What a four-helix bundle protein from Deinococcus asks of a small designed binder

The target is a four-helix bundle protein from Deinococcus, possibly one domain of a longer chain.

Target sequence: MDSHFPFEQLDVYQLSVAYATQVYRATTTFPDTEKFGLTNQMRRAAVSISLNIAEGRGRGGDRELVRYLMIARGSLFEVVAGAQIAGAQIAEQLGFLNVEAARTLRQDAHTLSAKLMTLIKRLTPTS

Starting binder, the first reference: DDDEEDEKDERELQRLFDEQDAVFDAFLDIAFGGDDSAFAALVAAAGGSGSSSSSSHAVQKVLSALRSAFKSLNAKILALLDKMEEREKKK

Folding the sequences together gives this model.
Amino acid sequence: MDSHFPFEQLDVYQLSVAYATQVYRATTTFPDTEKFGLTNQMRRAAVSISLNIAEGRGRGGDRELVRYLMIARGSLFEVVAGAQIAGAQIAEQLGFLNVEAARTLRQDAHTLSAKLMTLIKRLTPTS
Amino acid sequence: DDDEEDEKDERELQRLFDEQDAVFDAFLDIAFGGDDSAFAALVAAAGGSGSSSSSSHAVQKVLSALRSAFKSLNAKILALLDKMEEREKKK
């Protein structure tokens, strides 16, 4: 069995790529008026999760890896905030995030966030 | 006495991680929660009478506070990591 680059073997990297794919799919139903607004912001934030995980893995130090994983968690938070904006408008007037997509994005964000934090804690030993 | 300081900082780091996780999870619950009783209670505590659409301001106020808390915790964690790294270099 051949292995790829080390950063591709991390569980969180694979999950982040799948999450970004979900964000791209969920935002295809957003209005054209959001093309350069919320759609763009959420997609860029979603991709940033994966890019920061990969950047941290390429740096080689545990401290730098933790820093980039924390930045990746921040990008994930930004996606969730964007989804809230898109979804919260359903109750008031015109929501443009599909309800099932919102549920899936929430569940997978929780999973990805938890795995990122588990990795962060593993890299920052406790006495 | 660097060892005692390391243990103190490690405990504080874990506390900050746990607090940030709680903030993240609370944001998810409020941002996407449907009929969650925790969500309804939080909205009521933020100053709404509960069930009206006017509680949207209360929800946004809570979400804004959680976003600020997340950013503040992130800054504190990074500062602590820097402090611990600097102490490690002196050993």
């Amino acid at each position: 069995m051949d292995s790829h680059f080390p950063f591709e073997q991390l569980d969180v990297y694979q999950l982040s790529v799948a999450y970004a794919t979900q964000v791209y799919r969920a935002t295809t139903t957003f209005p054209d008026t959001e093309k350069f607004g919320l759609t763009n912001q959420m997609r860029r934030a979603a991709v940033s999760i994966s890019l920061n995980i990969a950047e941290g893995r390429g740096r080689g130090g545990d401290r730098e890896l933790v820093r980039y994983l924390m930045i990746a968690r921040g990008s994930l938070f930004e996606v969730v905030a964007g989804a809230q904006i898109a979804g919260a408008q359903i109750a008031e007037q015109l929501g443009f995030l599909n309800v099932e997509a919102a549920r899936t994005l929430r569940q997978d964000a929780h999973t990805l966030s938890a795995k990122l934090m588990t990795l962060i804690k593993r890299l920052t030993p406790t006495s | 006495d660097d060892d005692e300081e390391d243990e103190k900082d490690e405990r504080e780091l874990q506390r900050l991680f746990d607090e940030q996780d709680a903030v993240f999870d609370a944001f998810l619950d409020i941002a996407f929660g449907g009929d969650d009783s925790a969500f309804a209670a939080l909205v009521a505590a933020a100053g709404g009478s509960g069930s009206s659409s006017s509680s949207s301001h209360a929800v946004q106020k809570v979400l804004s506070a959680l976003r600020s808390a997340f950013k503040s915790l992130n800054a504190k964690i990074l500062a602590l990591l820097d402090k611990m790294e600097e102490r490690e270099k002196k050993k």

Everything said here about structure and binding comes from computer predictions; none of it has been measured in a laboratory.

Would you expect F70L to loosen this binder's hold on the target? Yes, the prediction is that it loosens. F70 sits on the binder's third helix, where its ring packs against the target's G74 and F77. L70 still reaches F77 but no longer packs on G74. The likely reason is size and shape: leucine is smaller than phenylalanine and has no aromatic ring to lay against F77. The reference keeps F70.

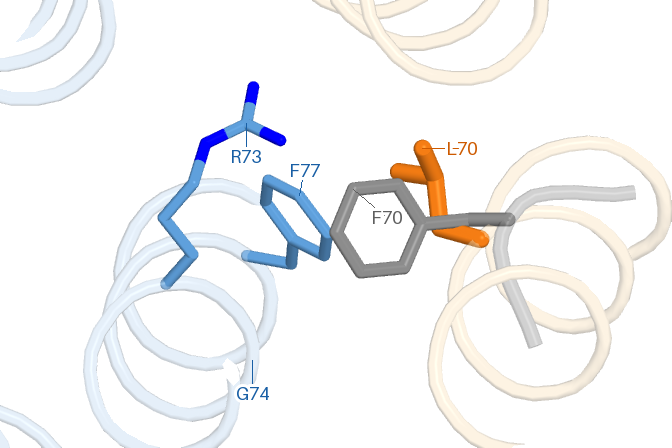
Close-up of F70L, with the old side chain in gray, the new one in orange and the target's R73, G74 and F77 in blue. Here and below, any dashes link polar atoms that lie close in one sampled model; a bond that most other predictions lack is treated as absent in the text.

So if I introduce L28K and F32W together, does binding go down? Yes, it is predicted to drop. Both residues are on the binder's first helix. L28 packs on the target's V80 and H110, while K28 keeps only a marginal contact with H110. W32 stays well packed, holding V80, A83 and R106 and adding L105, though it gives up A102. A charged lysine is a poor replacement for a greasy leucine beside V80, which may explain the loss, but the pair can't be separated here. The reference stays as it was.

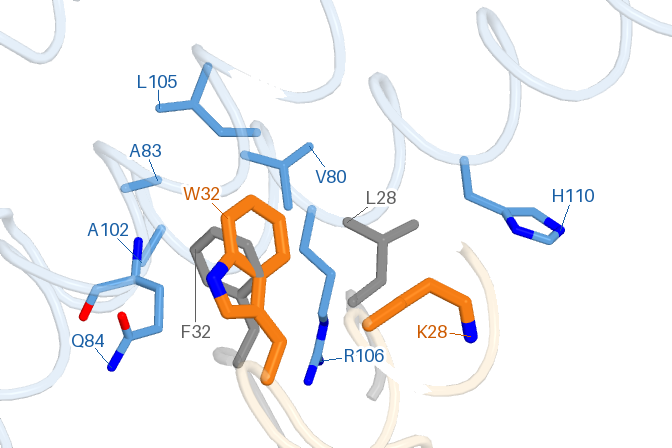
Close-up of L28K and F32W near the target's V80, A83, L105, R106 and H110.

If we make F17H, do we lose affinity? Yes, predicted affinity falls. F17, on the first helix, packs on the target's M117, I120, K121 and T124. H17 keeps M117 and I120 and picks up M70, but lets go of K121 and T124. Histidine is more polar than phenylalanine, so it probably gains less from being buried among methionine and isoleucine. F17 remains in the reference.

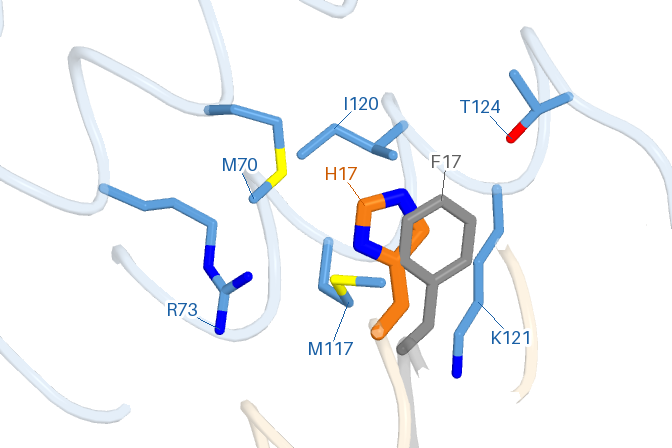
Close-up of F17H with the target's M70, M117, I120, K121 and T124.

Does combining L28V with Q60E strengthen the binding of the binder to the target? No, binding is predicted to stay about the same. V28 still packs on the target's V80 and H110, and also touches R106 and A109. On the third helix, Q60 only grazes the target's Q84, and E60 has no steady contact at all. Valine is a little smaller than leucine but just as greasy, which fits a neutral result. Neither mutation is carried forward.

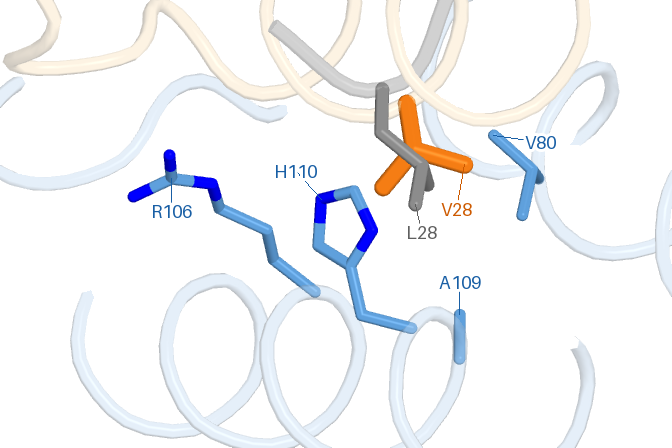
Close-up of L28V beside the target's V80, R106, A109 and H110.

True or false: F17Y plus L28V makes the binder a weaker binder of the target. False; its predicted binding barely shifts. Y17 keeps every packing contact F17 had, with the target's M117, I120, K121 and T124, and adds a hydrogen bond to T124. V28 again holds V80 and H110 and reaches R106. Tyrosine keeps the aromatic ring that histidine's smaller, more polar one replaces poorly, so it plausibly fits here, yet the extra hydrogen bond brings no visible gain. The reference keeps F17 and L28.

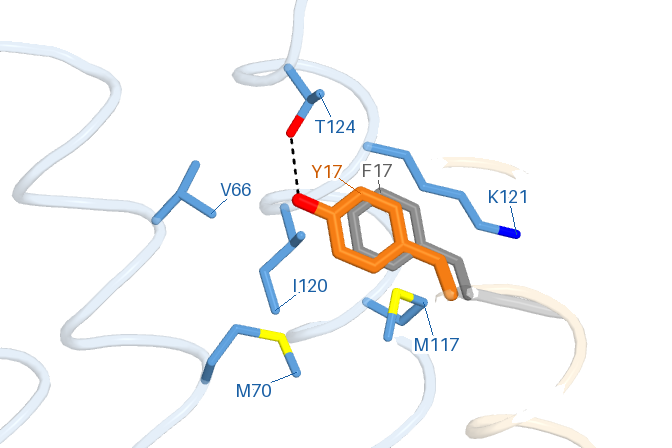
Close-up of F17Y with the target's M117, I120, K121 and T124.

Would the L28Y and F32I variant hurt the binder's grip on the target? Yes, it is predicted to weaken binding by a large margin. In the reference, L28 packs on the target's V80 and H110, and F32 on V80, A83, A102 and R106. With both replaced, the model can't settle where either new side chain goes, so there are no contacts to compare. Tyrosine is bulkier than leucine and isoleucine smaller than phenylalanine, so a poorer fit is a reasonable guess, but no more than that. Both mutations are dropped.

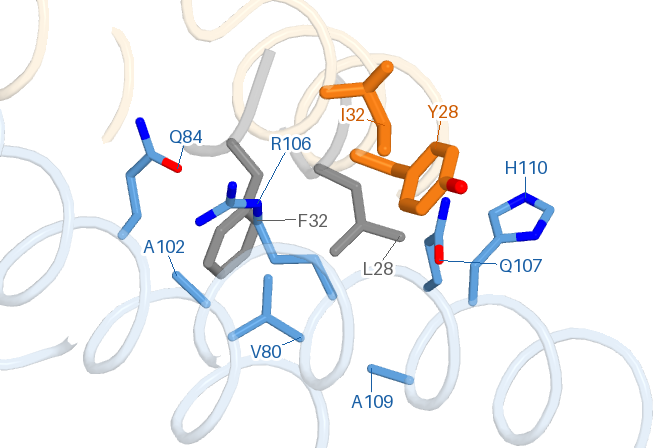
Close-up of L28Y and F32I in the region of the target's V80, A102, R106 and H110.

Would you expect L63V together with F70L to loosen the binder's hold? Yes, the prediction is again that it loosens. V63, on the third helix, packs on the target's Q84 just as L63 does. L70 keeps F77 and loses G74, as it does when F70L is made alone. Nearby, the binder's R67 and K71 form new salt bridges with the target's E78, and N74 bonds to the backbone of M70, but these don't rescue the design. The missing aromatic ring at position 70 is the likeliest common thread. The reference is unchanged.

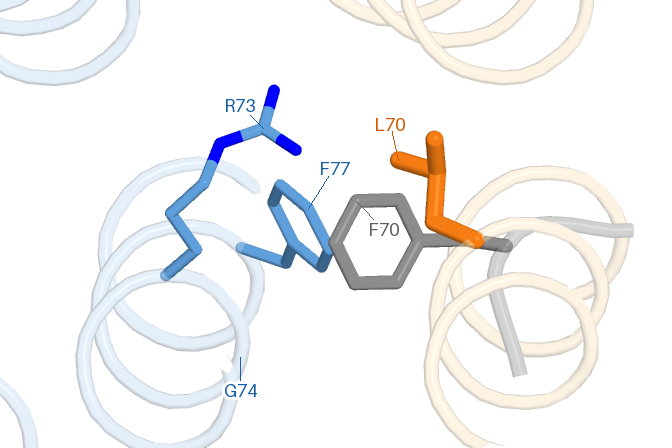
Close-up of F70L, from the variant that also carries L63V, with the target's R73, G74 and F77.

So if I introduce E7M and A31V, does binding go down? Yes, it is expected to drop. Both positions are on the first helix. Position 7 has no steady contact with the target before or after. A31 packs on the target's Q84, and V31 does the same while adding V80. On contacts alone this looks like a small improvement, so they don't explain the result, and the two mutations can't be told apart. E7 and A31 stay.

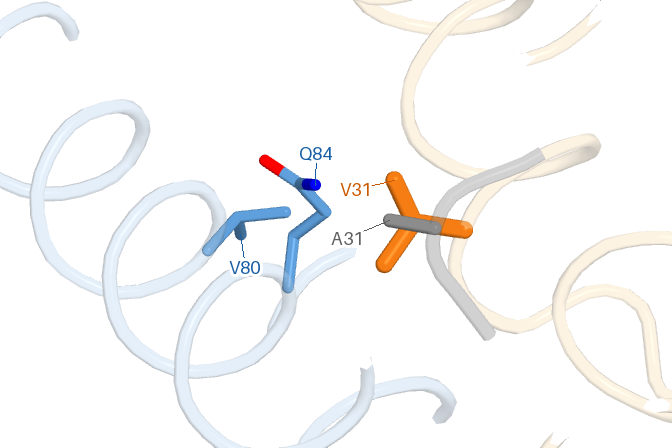
Close-up of A31V against the target's V80 and Q84.

If we make F24Y and R67Q, do we lose affinity? Yes, predicted affinity falls. F24, on the first helix, packs on the target's L76, F77 and S113; Y24 loses L76. On the third helix, R67 packs on F77 and A81, and the shorter Q67 keeps only F77. Tyrosine's added hydroxyl makes it more polar, which may suit a greasy neighborhood less well, but either mutation could be responsible. Neither is kept.

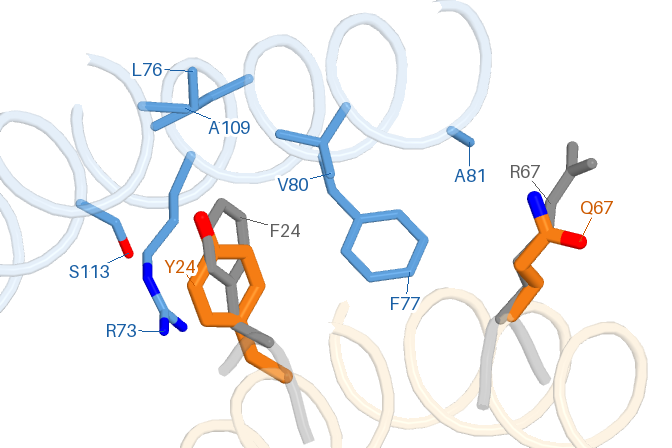
Close-up of F24Y and R67Q with the target's L76, F77, A81 and S113.

Does pairing Q20I with F32L strengthen the binding? No, binding is predicted to stay about the same. Q20, on the first helix, makes a hydrogen bond to the target's R73, which I20 can't replace; it only brushes M70 and R73. L32 still packs on V80, A83 and R106 but loses A102. The pair as a whole is tolerated, which suggests that neither the Q20 hydrogen bond nor the ring of F32 is indispensable, unless one change is offsetting the other. The reference stays put.

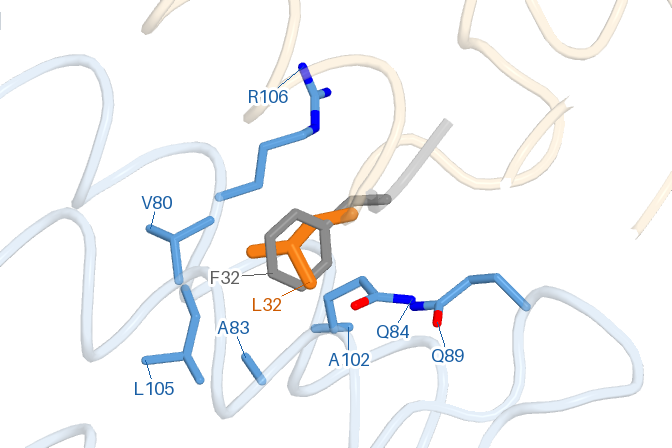
Close-up of F32L with the target's V80, A83, A102 and R106.

True or false: N74E makes the binder a weaker binder of the target. False, it is predicted to become a stronger binder. N74 sits on the third helix and barely reaches the target's M70. E74 makes light contacts with M70, I71 and G74, and over on the first helix F24 now also packs on R73. Glutamate's longer side chain may simply reach more of the surface, although these contacts are slight. N74E is carried forward, so the reference now has E74.

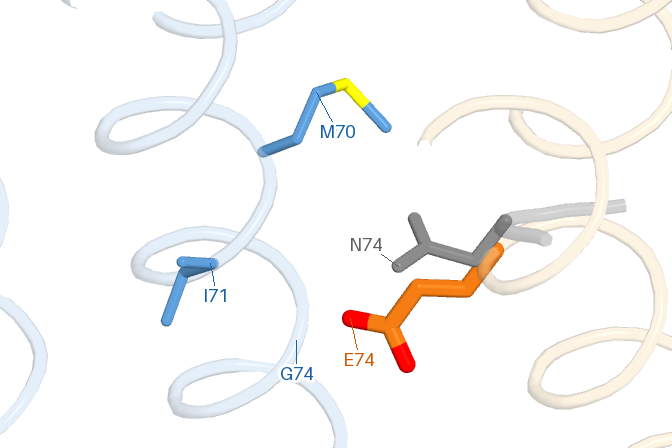
Close-up of N74E with the target's M70, I71 and G74.

Would the F24W and L66N variant hurt the binder's grip on the target? Yes, it is predicted to weaken binding severely. W24 keeps all of F24's packing, on the target's R73, L76, F77 and S113, and gains a hydrogen bond to S113. On the third helix, position 66 only skims F77 with either residue. Elsewhere, F27 loses Q84, and L28 loses R106 and A109. Tryptophan's extra bulk might push the first helix slightly out of place, but L66N could equally be to blame. Both are rejected.

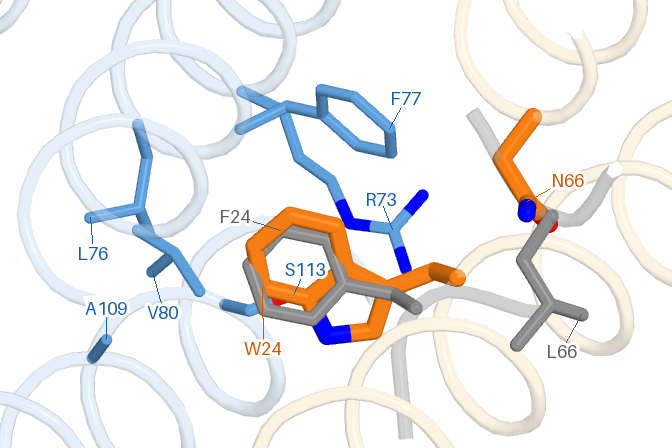
Close-up of F24W and L66N with the target's R73, L76, F77 and S113.

Would you expect F70W to loosen the binder's hold? Yes, the prediction is that it loosens. W70 packs on the target's G74 and F77 as F70 does, and adds R73. Meanwhile F24 loses its contact with R73, F27 loses Q84 and L28 loses A109. So a larger aromatic gains locally while its neighbors lose ground, perhaps because tryptophan is too big for this spot. F70 stays in the reference.

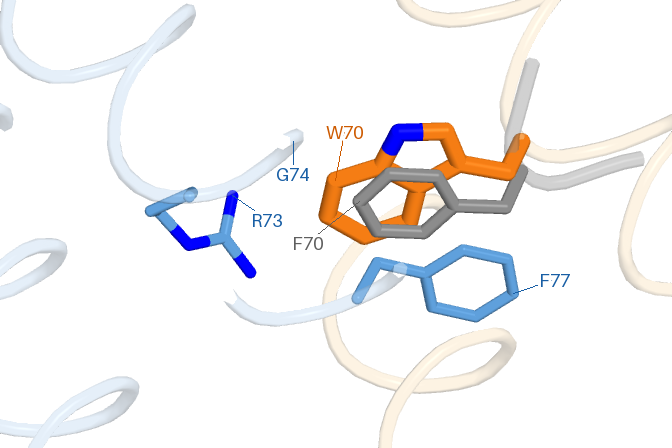
Close-up of F70W with the target's R73, G74 and F77.

So if I introduce L81V and E88Y, does binding go down? Yes, by a wide margin in the predictions. Both are on the third helix. L81 packs on the target's V66, while V81 makes only faint contact with R63 and T124. E88 forms a salt bridge with R63, and Y88 has no steady contact. The pair costs both a greasy contact and a charge pairing, a plausible reason for the drop, though how the damage divides is unknown. L81 and E88 are retained.

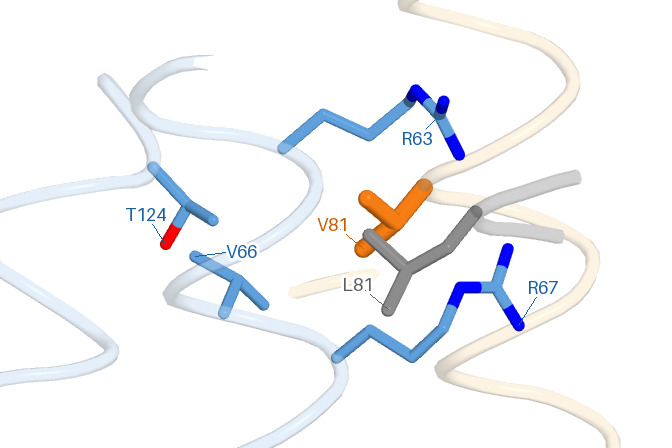
Close-up of L81V with the target's R63, V66 and T124.

If we make Q20S and E74Q, do we lose affinity? No, we are predicted to gain it. S20 hydrogen-bonds to the target's R73 through both its side chain and its backbone, where Q20 made a single bond. Q74 trades E74's light touches for a hydrogen bond to the backbone of M70. Nearby, L78 now packs on I71, and the salt bridge to R63 passes from E88 to E85. Small polar groups that find partners seem to suit this edge, but credit can't be split between the two. Both mutations join the reference.

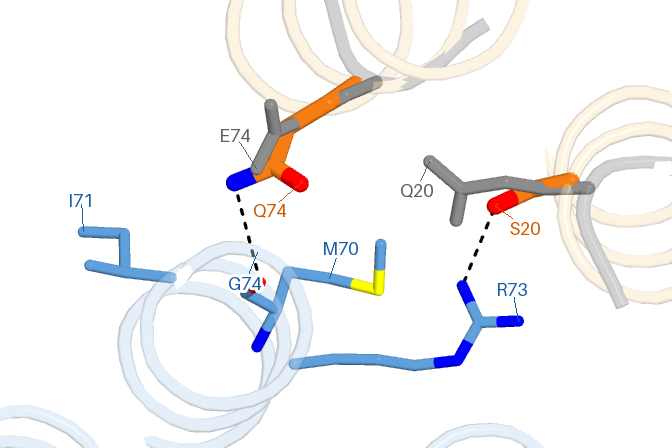
Close-up of Q20S and E74Q with the target's M70, I71, R73 and G74.

Does adding L66E and R67V strengthen the binding? No, binding is predicted to get much weaker. On the third helix, E66 skims the target's F77 just as L66 does, and V67 packs on F77 just as R67 does. The losses appear on the first helix: L13 lets go of T124, S20 loses its backbone hydrogen bond to R73, and F32 no longer packs on V80. The local contacts don't account for so large a fall, and the cause remains open. Neither is kept.

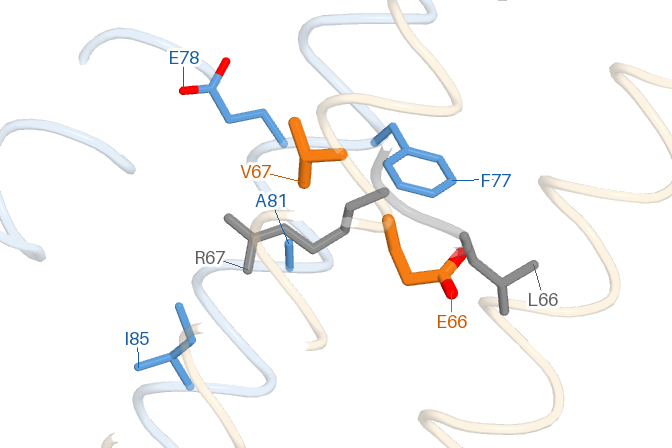
Close-up of L66E and R67V with the target's F77, E78, A81 and I85.

True or false: D29N with L78N makes the binder a weaker binder of the target. True, it is predicted to become weaker. D29, on the first helix, forms a salt bridge with the target's R106, and the uncharged N29 has no steady contact. On the third helix, L78 packs on R67 and I71, while N78 barely meets R67. Losing a charge pairing and a greasy contact together would be expected to cost something, though the share of each is unclear. D29 and L78 stay.

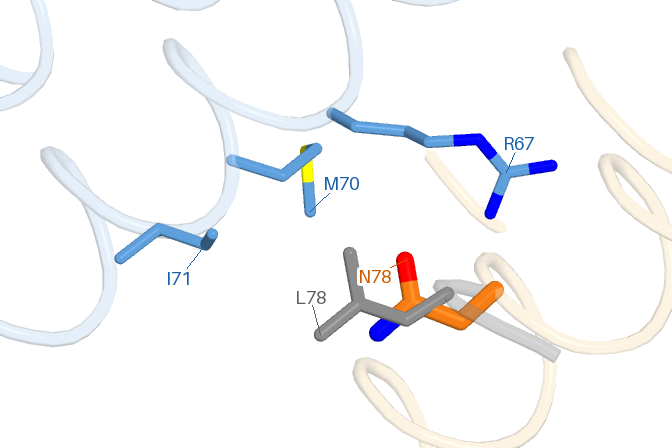
Close-up of L78N with the target's R67, M70 and I71.

Would the F27H variant hurt the binder's grip on the target? Yes, it is predicted to weaken binding drastically. F27, on the first helix, packs on the target's F77, V80, A81 and Q84. H27 keeps the first three and loses Q84; S20's backbone bond to R73 and L78's contact with I71 also go. The likely reason is polarity, since histidine is a poor stand-in for phenylalanine among such greasy neighbors. F27 remains.

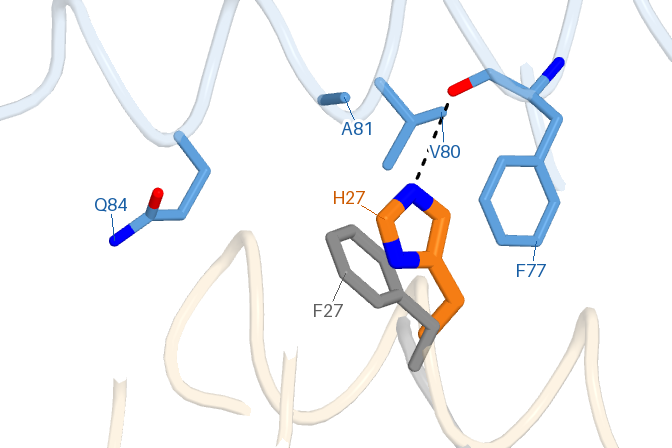
Close-up of F27H with the target's F77, V80, A81 and Q84.

That leaves the design with S20 and Q74 as the overall best. It differs from the starting binder at just those two positions and is predicted to bind far better.

Final binder: DDDEEDEKDERELQRLFDESDAVFDAFLDIAFGGDDSAFAALVAAAGGSGSSSSSSHAVQKVLSALRSAFKSLQAKILALLDKMEEREKKK

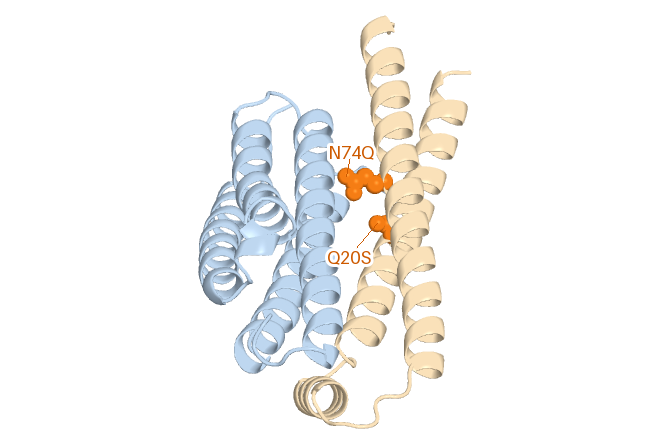
The whole final complex, with the target in pale blue, the binder in pale orange and the side chains that differ from the start as orange spheres.

So what does this target want from a binder? The predictions favor a greasy, largely aromatic face on the first helix, set against the target's F77, V80, M117 and I120. Position 27 calls for phenylalanine rather than histidine. Position 17 wants an aromatic ring, with phenylalanine or apparently tyrosine serving, but not histidine. Position 28 accepts leucine or valine; lysine and tyrosine appear only in losing pairs. Position 32 seems to tolerate leucine, and phenylalanine looks safest at 24, where both replacements came with a second mutation.

On the third helix, position 70 is the clearest case: phenylalanine beats both the smaller leucine and the larger tryptophan. Leucines at 78 and 81 look worth keeping, as do the acidic residues that pair with arginines, such as D29 with R106 and E85 with R63, though the evidence there comes from paired mutations or from contacts alone.

The gains come from the polar edge near M70 and R73. Glutamate at 74 improves on asparagine, and glutamine there together with serine at 20 does better still. What to avoid, on this evidence, is putting polar or charged groups into the greasy core, resizing F70, or trusting an added contact by itself: several variants gain one and are still predicted to bind worse.